Editing a minibinder against bacterial methionine–tRNA ligase

The target is a bacterial methionine–tRNA ligase, the enzyme that attaches methionine to its tRNA, and the sequence used here may be just one domain of it. The site is built mostly from strands and loops, with acidic and basic side chains scattered among nonpolar ones.

Target sequence: MGSTDADGALLDFERVDVRVGTVARCEAFPEGRYSTHVLWIDLGAELGRMKSLARLVHYGDPSALVGRQVLCLVGLEPRQIGSHTSQVLTLAVPDANGDAVLVVPDPNAAGGDVPAGGRLF

The starting design, a helical minibinder of 92 residues: SIREKYERQVEYRRELVELLEERGELEEFKRVNDEMMDTDDPEEQKRIVAEYSDDPEPSAGVLAARYGLAQKKGDYEAQNEILKEFIERLRQ

Nothing here has been assayed: the structures and all effects on binding are a model's predictions. Each mutant is made from the best design so far, called the parent, and is compared with it. Target residues are identified as such, and all other residues belong to the binder.

Would D34N be an edit to regret, as far as binding goes? Not really; predicted binding is about the same, and the parent stays. D34, in helix 2, forms a salt bridge with target R49. Asparagine still rests against that arginine but has no charge to pair with it, and nearby M37 also loses its contact there. This salt bridge appears dispensable in the starting design.

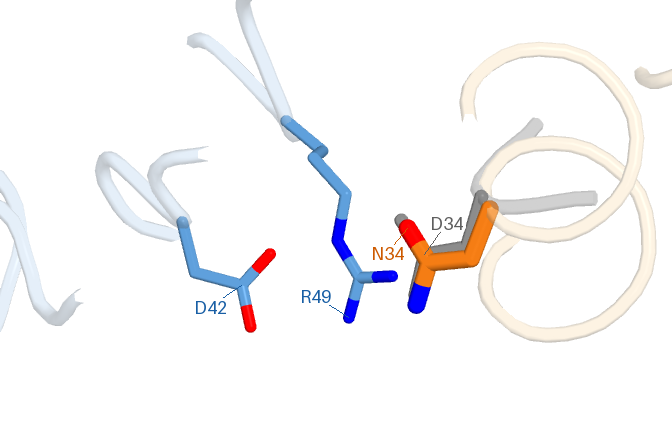
D34N beside target D42 and R49, with the old side chain in gray, the new one in orange and target residues in blue. These views use one predicted model apiece and draw its polar contacts as dashes; the text follows the consensus of the predictions, so the two can differ.

Is it true that R3H/R13H/Y76F would leave binding unaffected? No, predicted binding drops steeply. In the parent's helix 1, R3 lies against target R15, while R13 hydrogen-bonds to the backbone of target A45 and E46. Y76, in helix 5, bonds to the backbone of target L76. Histidine lacks arginine's reach and phenylalanine lacks tyrosine's hydroxyl, so those bonds may be out of reach. The mutant cannot be placed reliably on the target, however, and no single edit can be blamed.

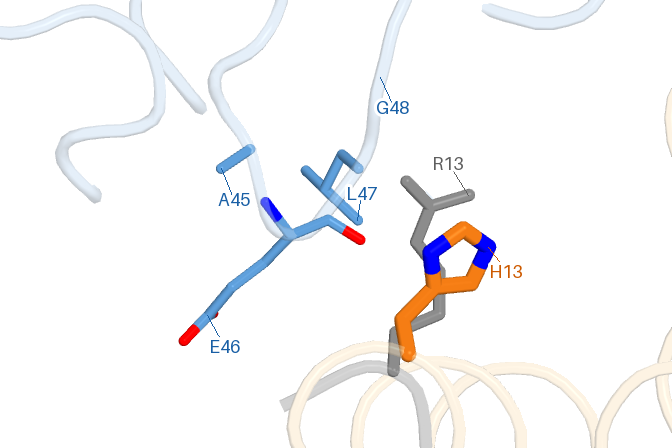
R13H with target A45, E46, L47 and G48.

Does D38Q make this a better binder? No, it is predicted to make a far worse one. D38, in helix 2, has a salt bridge to target R49 and a backbone hydrogen bond to target R25. With glutamine, no dependable bound arrangement emerges. Since D34N is tolerated, the short acidic side chain at 38 may be the more important partner for target R49, though the edit changes length as well as charge.

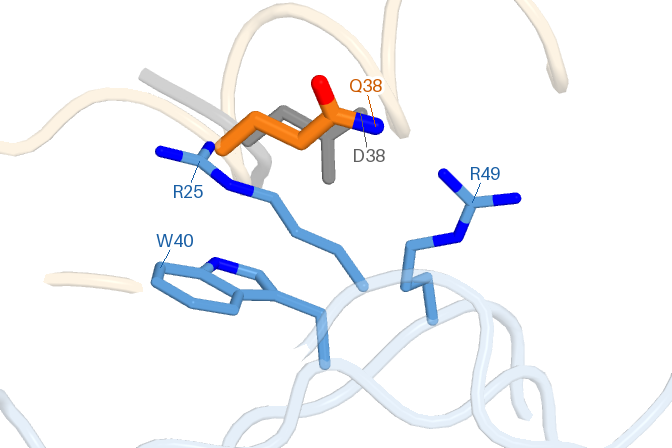
D38Q with target R25, W40 and R49.

What is the verdict on I2V/Y6F/L90W? Beneficial for predicted binding, and this mutant becomes the parent. In helix 1, V2 settles against target E77, which isoleucine only grazes. F6 gives up tyrosine's hydrogen bond to target D17 but keeps its ring against target L47, V74 and G75, a nonpolar patch that suits phenylalanine. Position 90, in helix 5, has no lasting contact with the target before or after. The edits arrive together, so the credit cannot be divided.

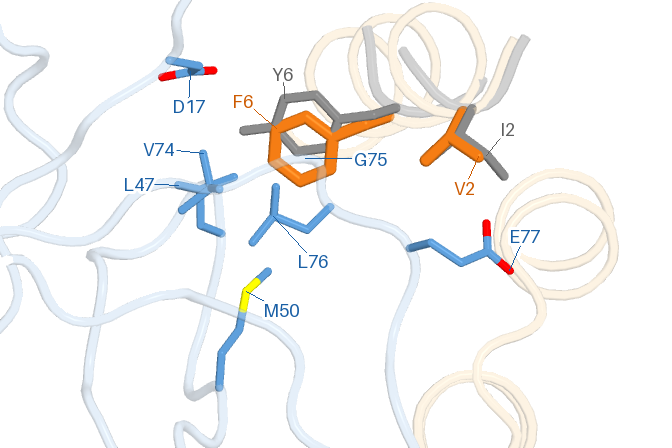
Y6F and I2V with target D17, L47, M50 and V74 through E77.

Does binding rise after R13G? No, it stays about flat in the model, and the parent keeps R13. Glycine removes the side chain that bonds to the backbone of target A45 and E46, leaving only a faint touch on the latter. Elsewhere, V17 gains contact with target E46, D40 pairs with target R25, and Q71 bonds to the backbone of target L47, while K72 loses its bond to target T85. The gains may offset the losses.

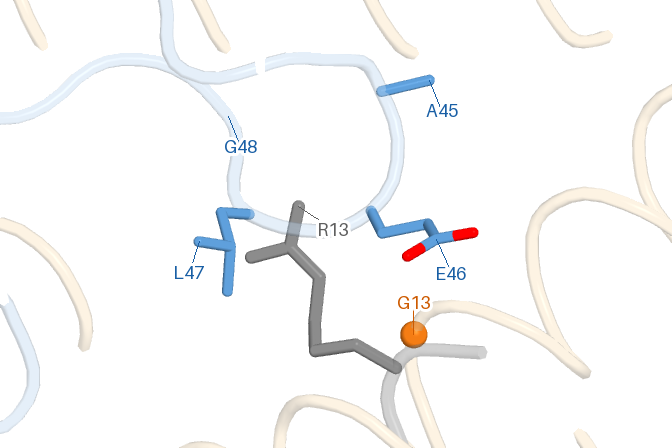
R13G beside the target loop from A45 to G48.

Would there be cause to regret ordering R3Y/R14W/Q71L? Probably; predicted binding is much worse. In the parent, R3 meets target R15, R14 in helix 1 forms a salt bridge with target E46, and Q71 in helix 4 skims target R49, M50 and Q87. Putting aromatic or nonpolar groups beside these mostly polar partners is a plausible cause, but the mutant's position is too uncertain to show which edit matters.

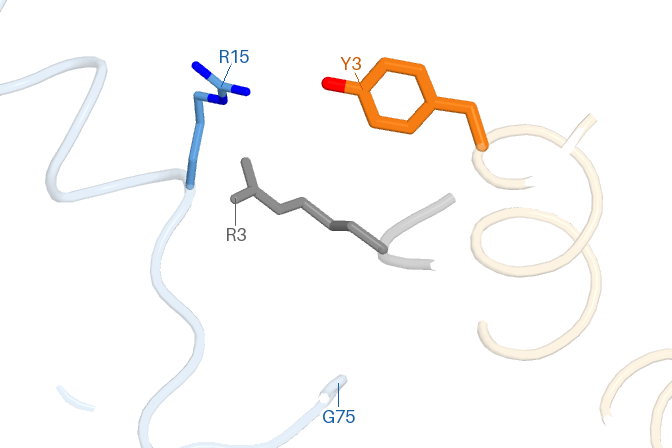
R3Y near target R15 and G75, with the mutant laid onto the parent's pose.

Is binding indifferent to F6M? No, it is predicted to fall sharply. Methionine keeps contact with target G75 and reaches target M50, but leaves target L47 and V74. Both side chains are hydrophobic, so that property alone seems insufficient. A broad, rigid ring probably covers this patch better than a narrow, flexible chain.

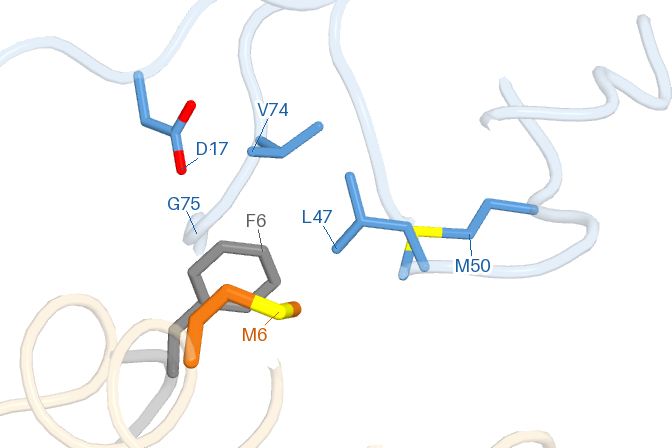
F6M with target D17, L47, M50, V74 and G75.

Does D40W improve the binder? No, the computed result is far worse. The binder's D40 sits in a loop and forms a salt bridge with target K51, whereas tryptophan finds no stable partner. R13 also loses its bond to the backbone of target E46 and its contact with target L47, and R3 comes near the like-charged target R119. A small acid seems to suit this basic neighborhood, and the distant changes suggest that the whole binder shifts.

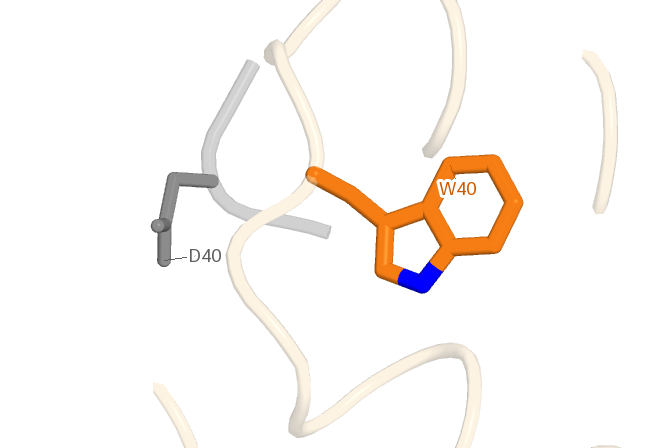
D40W, with the parent laid onto the mutant's pose.

How should V2F/M37Q/Q71M be judged? Detrimental to predicted binding. F2 spreads across target G75 through P78, Q37 preserves the backbone hydrogen bond to target W40, and M71 remains at the fringe of the interface. However, K72 and Y76 lose their hydrogen bonds to target T85 and L76, respectively, and R3 approaches target R119. Wider contact at one position can accompany a poorer design overall, though the responsible edit is not isolated.

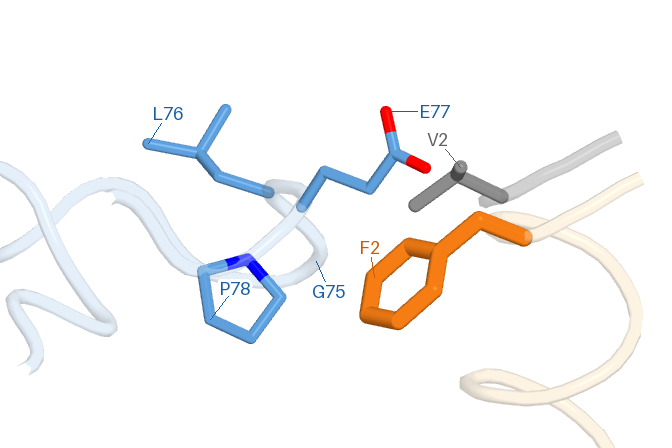
V2F with target G75, L76, E77 and P78.

Does binding go up with R13Q/M37W/Q71W? No, it is predicted to fall a long way, and the model finds no trustworthy placement. The edits shorten the side chain that reaches target A45 and E46 and introduce large rings near target W40, R49 and Q87. Because R13G is tolerated in this same parent, crowding by the tryptophans is a reasonable suspicion, but there are no reliable contacts to confirm it.

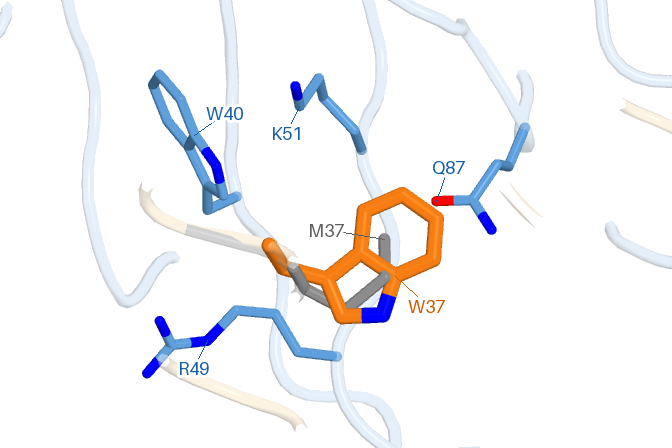
M37W with target W40, R49, K51 and Q87.

Is M37I an edit one would regret ordering? No, it improves predicted binding and is carried forward. This helix 2 position keeps its backbone hydrogen bond to target W40, and isoleucine adds packing against target R49. Farther away, V2 gains contact with target L76, and Q71 now touches and hydrogen-bonds to target Q87. The compact, branched side chain may offer a firmer surface for the arginine's hydrocarbon stem and help seat the binder.

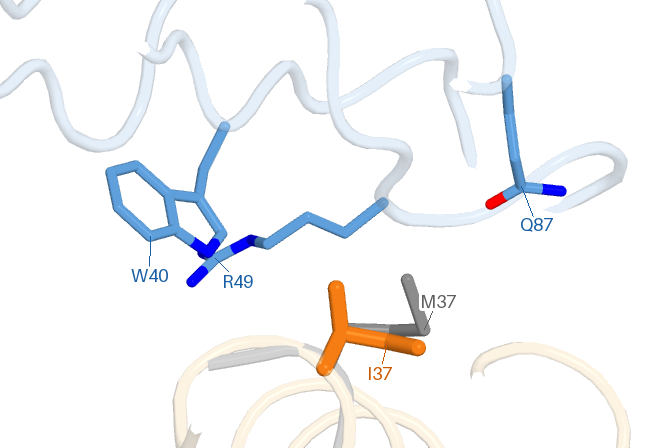
M37I with target W40, R49 and Q87.

Would R13H leave binding as it is? No, modelled binding drops heavily. Histidine still lies against target E46 but loses the hydrogen bond to the backbone of target A45, and Q71 separates from target Q87. Losing arginine is unlikely to be the whole explanation, since glycine is tolerated in the previous parent. The ring may obstruct an adjustment that glycine allows, or this parent may depend more on R13.

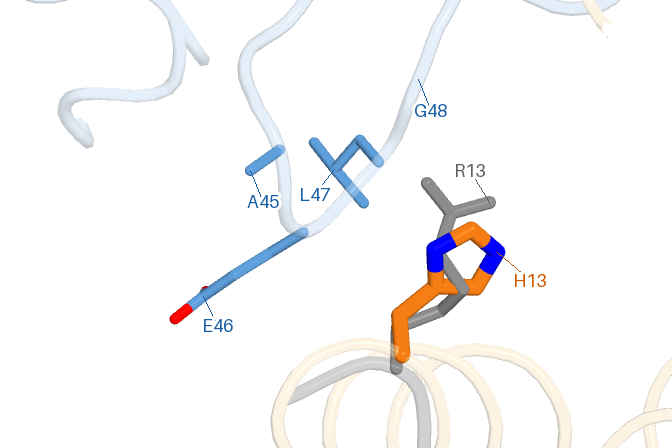
R13H beside target A45, E46, L47 and G48.

Does R13Q/Q71F/G74A yield a better binder? No, a much worse one by prediction, with no convincing fit to the target. The parent's Q71 hydrogen-bonds to target Q87 and the backbone of target R49, which a phenylalanine side chain cannot do. R13Q shortens the reach toward target A45, and G74A adds a methyl group to a loop close to target P78 and T85. Any of these could contribute.

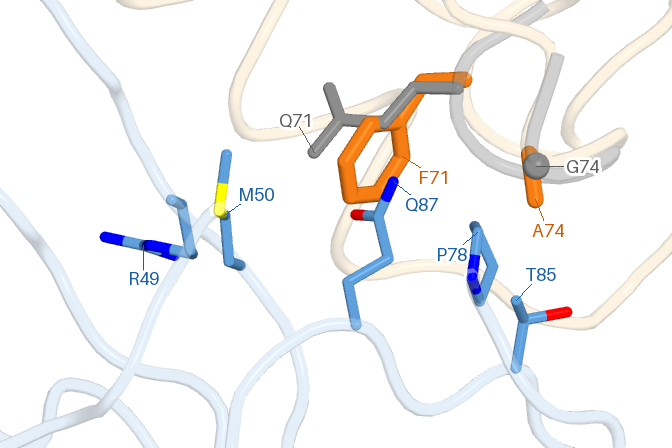
Q71F and G74A with target R49, M50, P78, T85 and Q87.

What is the verdict on V10S/K30L/D34N? Strongly detrimental in the model. Position 10, in helix 1, only brushes target L47 either way. In helix 2, K30L removes a positive charge near target R49, which might seem helpful, while D34N removes a salt bridge to that arginine. Q71 also loses its hydrogen bonds to target R49 and Q87. D34N alone is neutral in the starting design, so the damage may come from its companions, the combination or the changed parent.

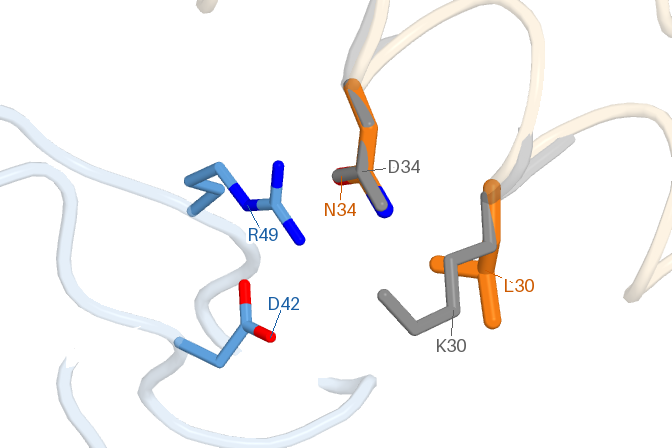
D34N and K30L with target D42 and R49.

Does binding rise after K72Q? Yes, it is predicted to rise, and the mutant becomes the parent. K72, in helix 4, holds a positive charge close to target K51. Glutamine hydrogen-bonds to that lysine instead and keeps the backbone bond to target T85, while D40 gains a salt bridge with target R25. The likely benefit is that a neutral, polar side chain turns a repulsion into an attraction.

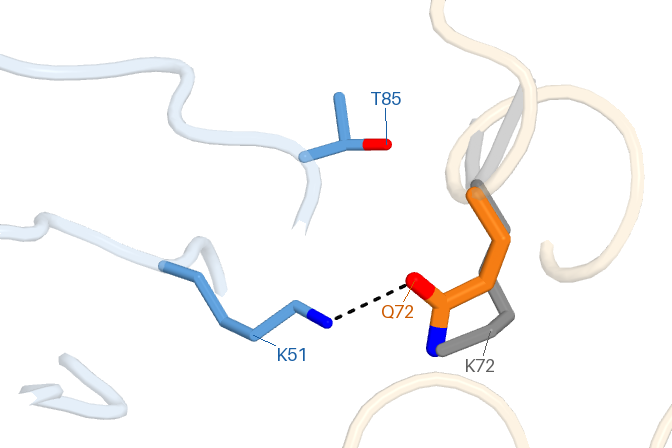
K72Q with target K51 and T85.

Would ordering F6W/I37M/V49A bring regret? Probably; predicted binding gets worse. W6 covers the same nonpolar patch, extends to target M50 and hydrogen-bonds to target D17. M37 keeps isoleucine's contacts, and the binder's position 49, in helix 3, has no persistent target contact. Elsewhere, R13 and V17 gain contacts with target E46, but V17 leaves target A45, and R3 and Q71 lose their bonds to target R15 and Q87. Undoing the helpful M37I may contribute, although its effect cannot be separated from the others.

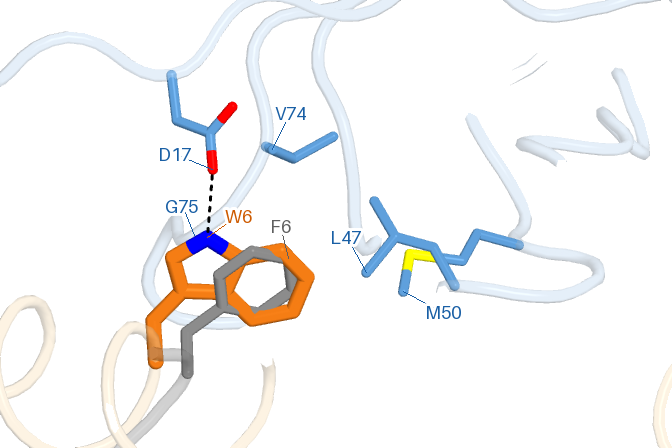
F6W with target D17, L47, M50, V74 and G75.

Is it true that V2T/R3Q/V10I would leave binding unaffected? Yes, predicted binding is essentially unchanged, and the parent stays. T2 adds a hydrogen bond to target E77 but no longer rests on target L76. Q3 keeps the bond to the backbone of target R15, shedding both the charge repulsion and the packing there. I10, like valine, makes only glancing contact. These small trades along helix 1 appear to cancel.

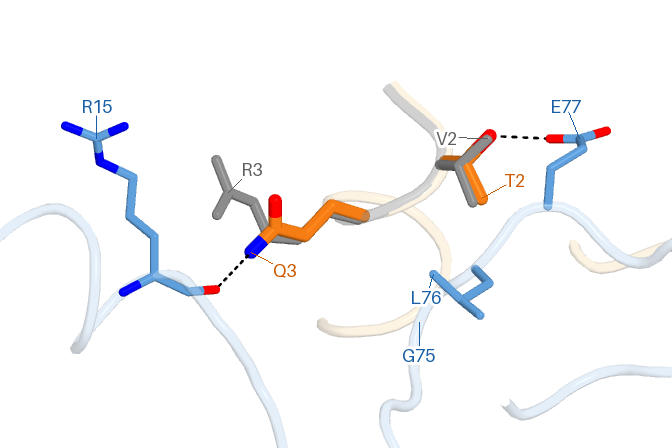
V2T and R3Q with target R15, G75, L76 and E77.

Does I37P make the binder better? No, it is predicted to make it far worse. Position 37 loses its backbone bond to target W40 and its packing against target R49, and neighboring D38 loses its hold on target R25 and R49. A new backbone bond from Q71 to target Q87 does not make up for this. Proline lacks an amide hydrogen and tends to distort helices, so it probably displaces this stretch of helix 2.

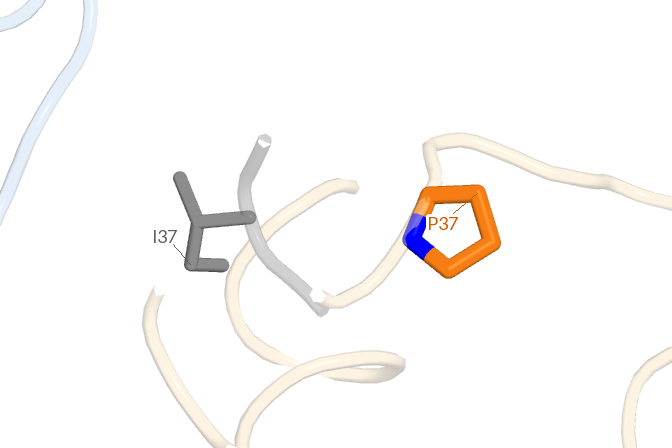
I37P, with the parent laid onto the mutant's pose.

The best design overall is the K72Q mutant, which carries I2V/Y6F/M37I/K72Q/L90W relative to the start. It is predicted to bind far better than the starting design, and its interface is modelled with confidence.

Its sequence: SVREKFERQVEYRRELVELLEERGELEEFKRVNDEMIDTDDPEEQKRIVAEYSDDPEPSAGVLAARYGLAQQKGDYEAQNEILKEFIERWRQ

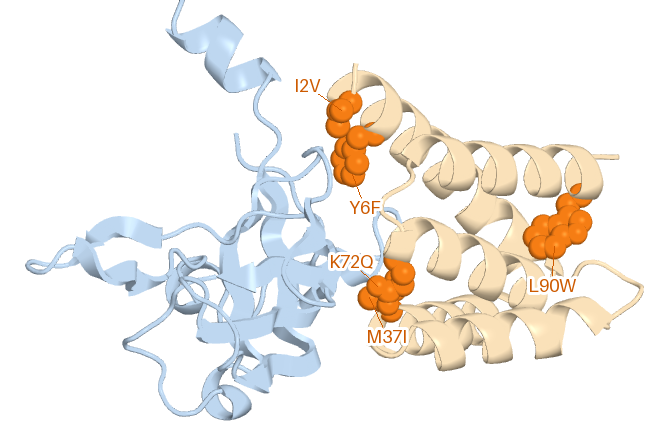
The whole final complex, with the target in pale blue, the binder in pale orange and side chains that differ from the start as orange spheres.

Against this target, the predictions favor an aromatic ring at binder position 6, covering target L47, V74 and G75. Phenylalanine serves in the best design, and methionine does much worse. Around target R49 and R25, they favor isoleucine at 37 and aspartates at 38 and 40, with the backbone of helix 2 placed to bond to target W40 and R25. On helix 4, they favor glutamine at 72, facing target K51. Glutamine also seems worth keeping at 71, facing target Q87, although it is only ever replaced alongside other edits.

R13, R14 and V17 support the interface at target A45 and E46, as V2 and Y76 do at target L76 through P78. Positions 2, 3, 10, 13 and 34 accept some changes, depending on the substitute and its context. The predictions argue against histidine at 13, proline at 37, glutamine at 38, tryptophan at 40 and a positive charge beside target K51. They also counsel care with larger rings at the interface, since added local contact can come with lost hydrogen bonds elsewhere.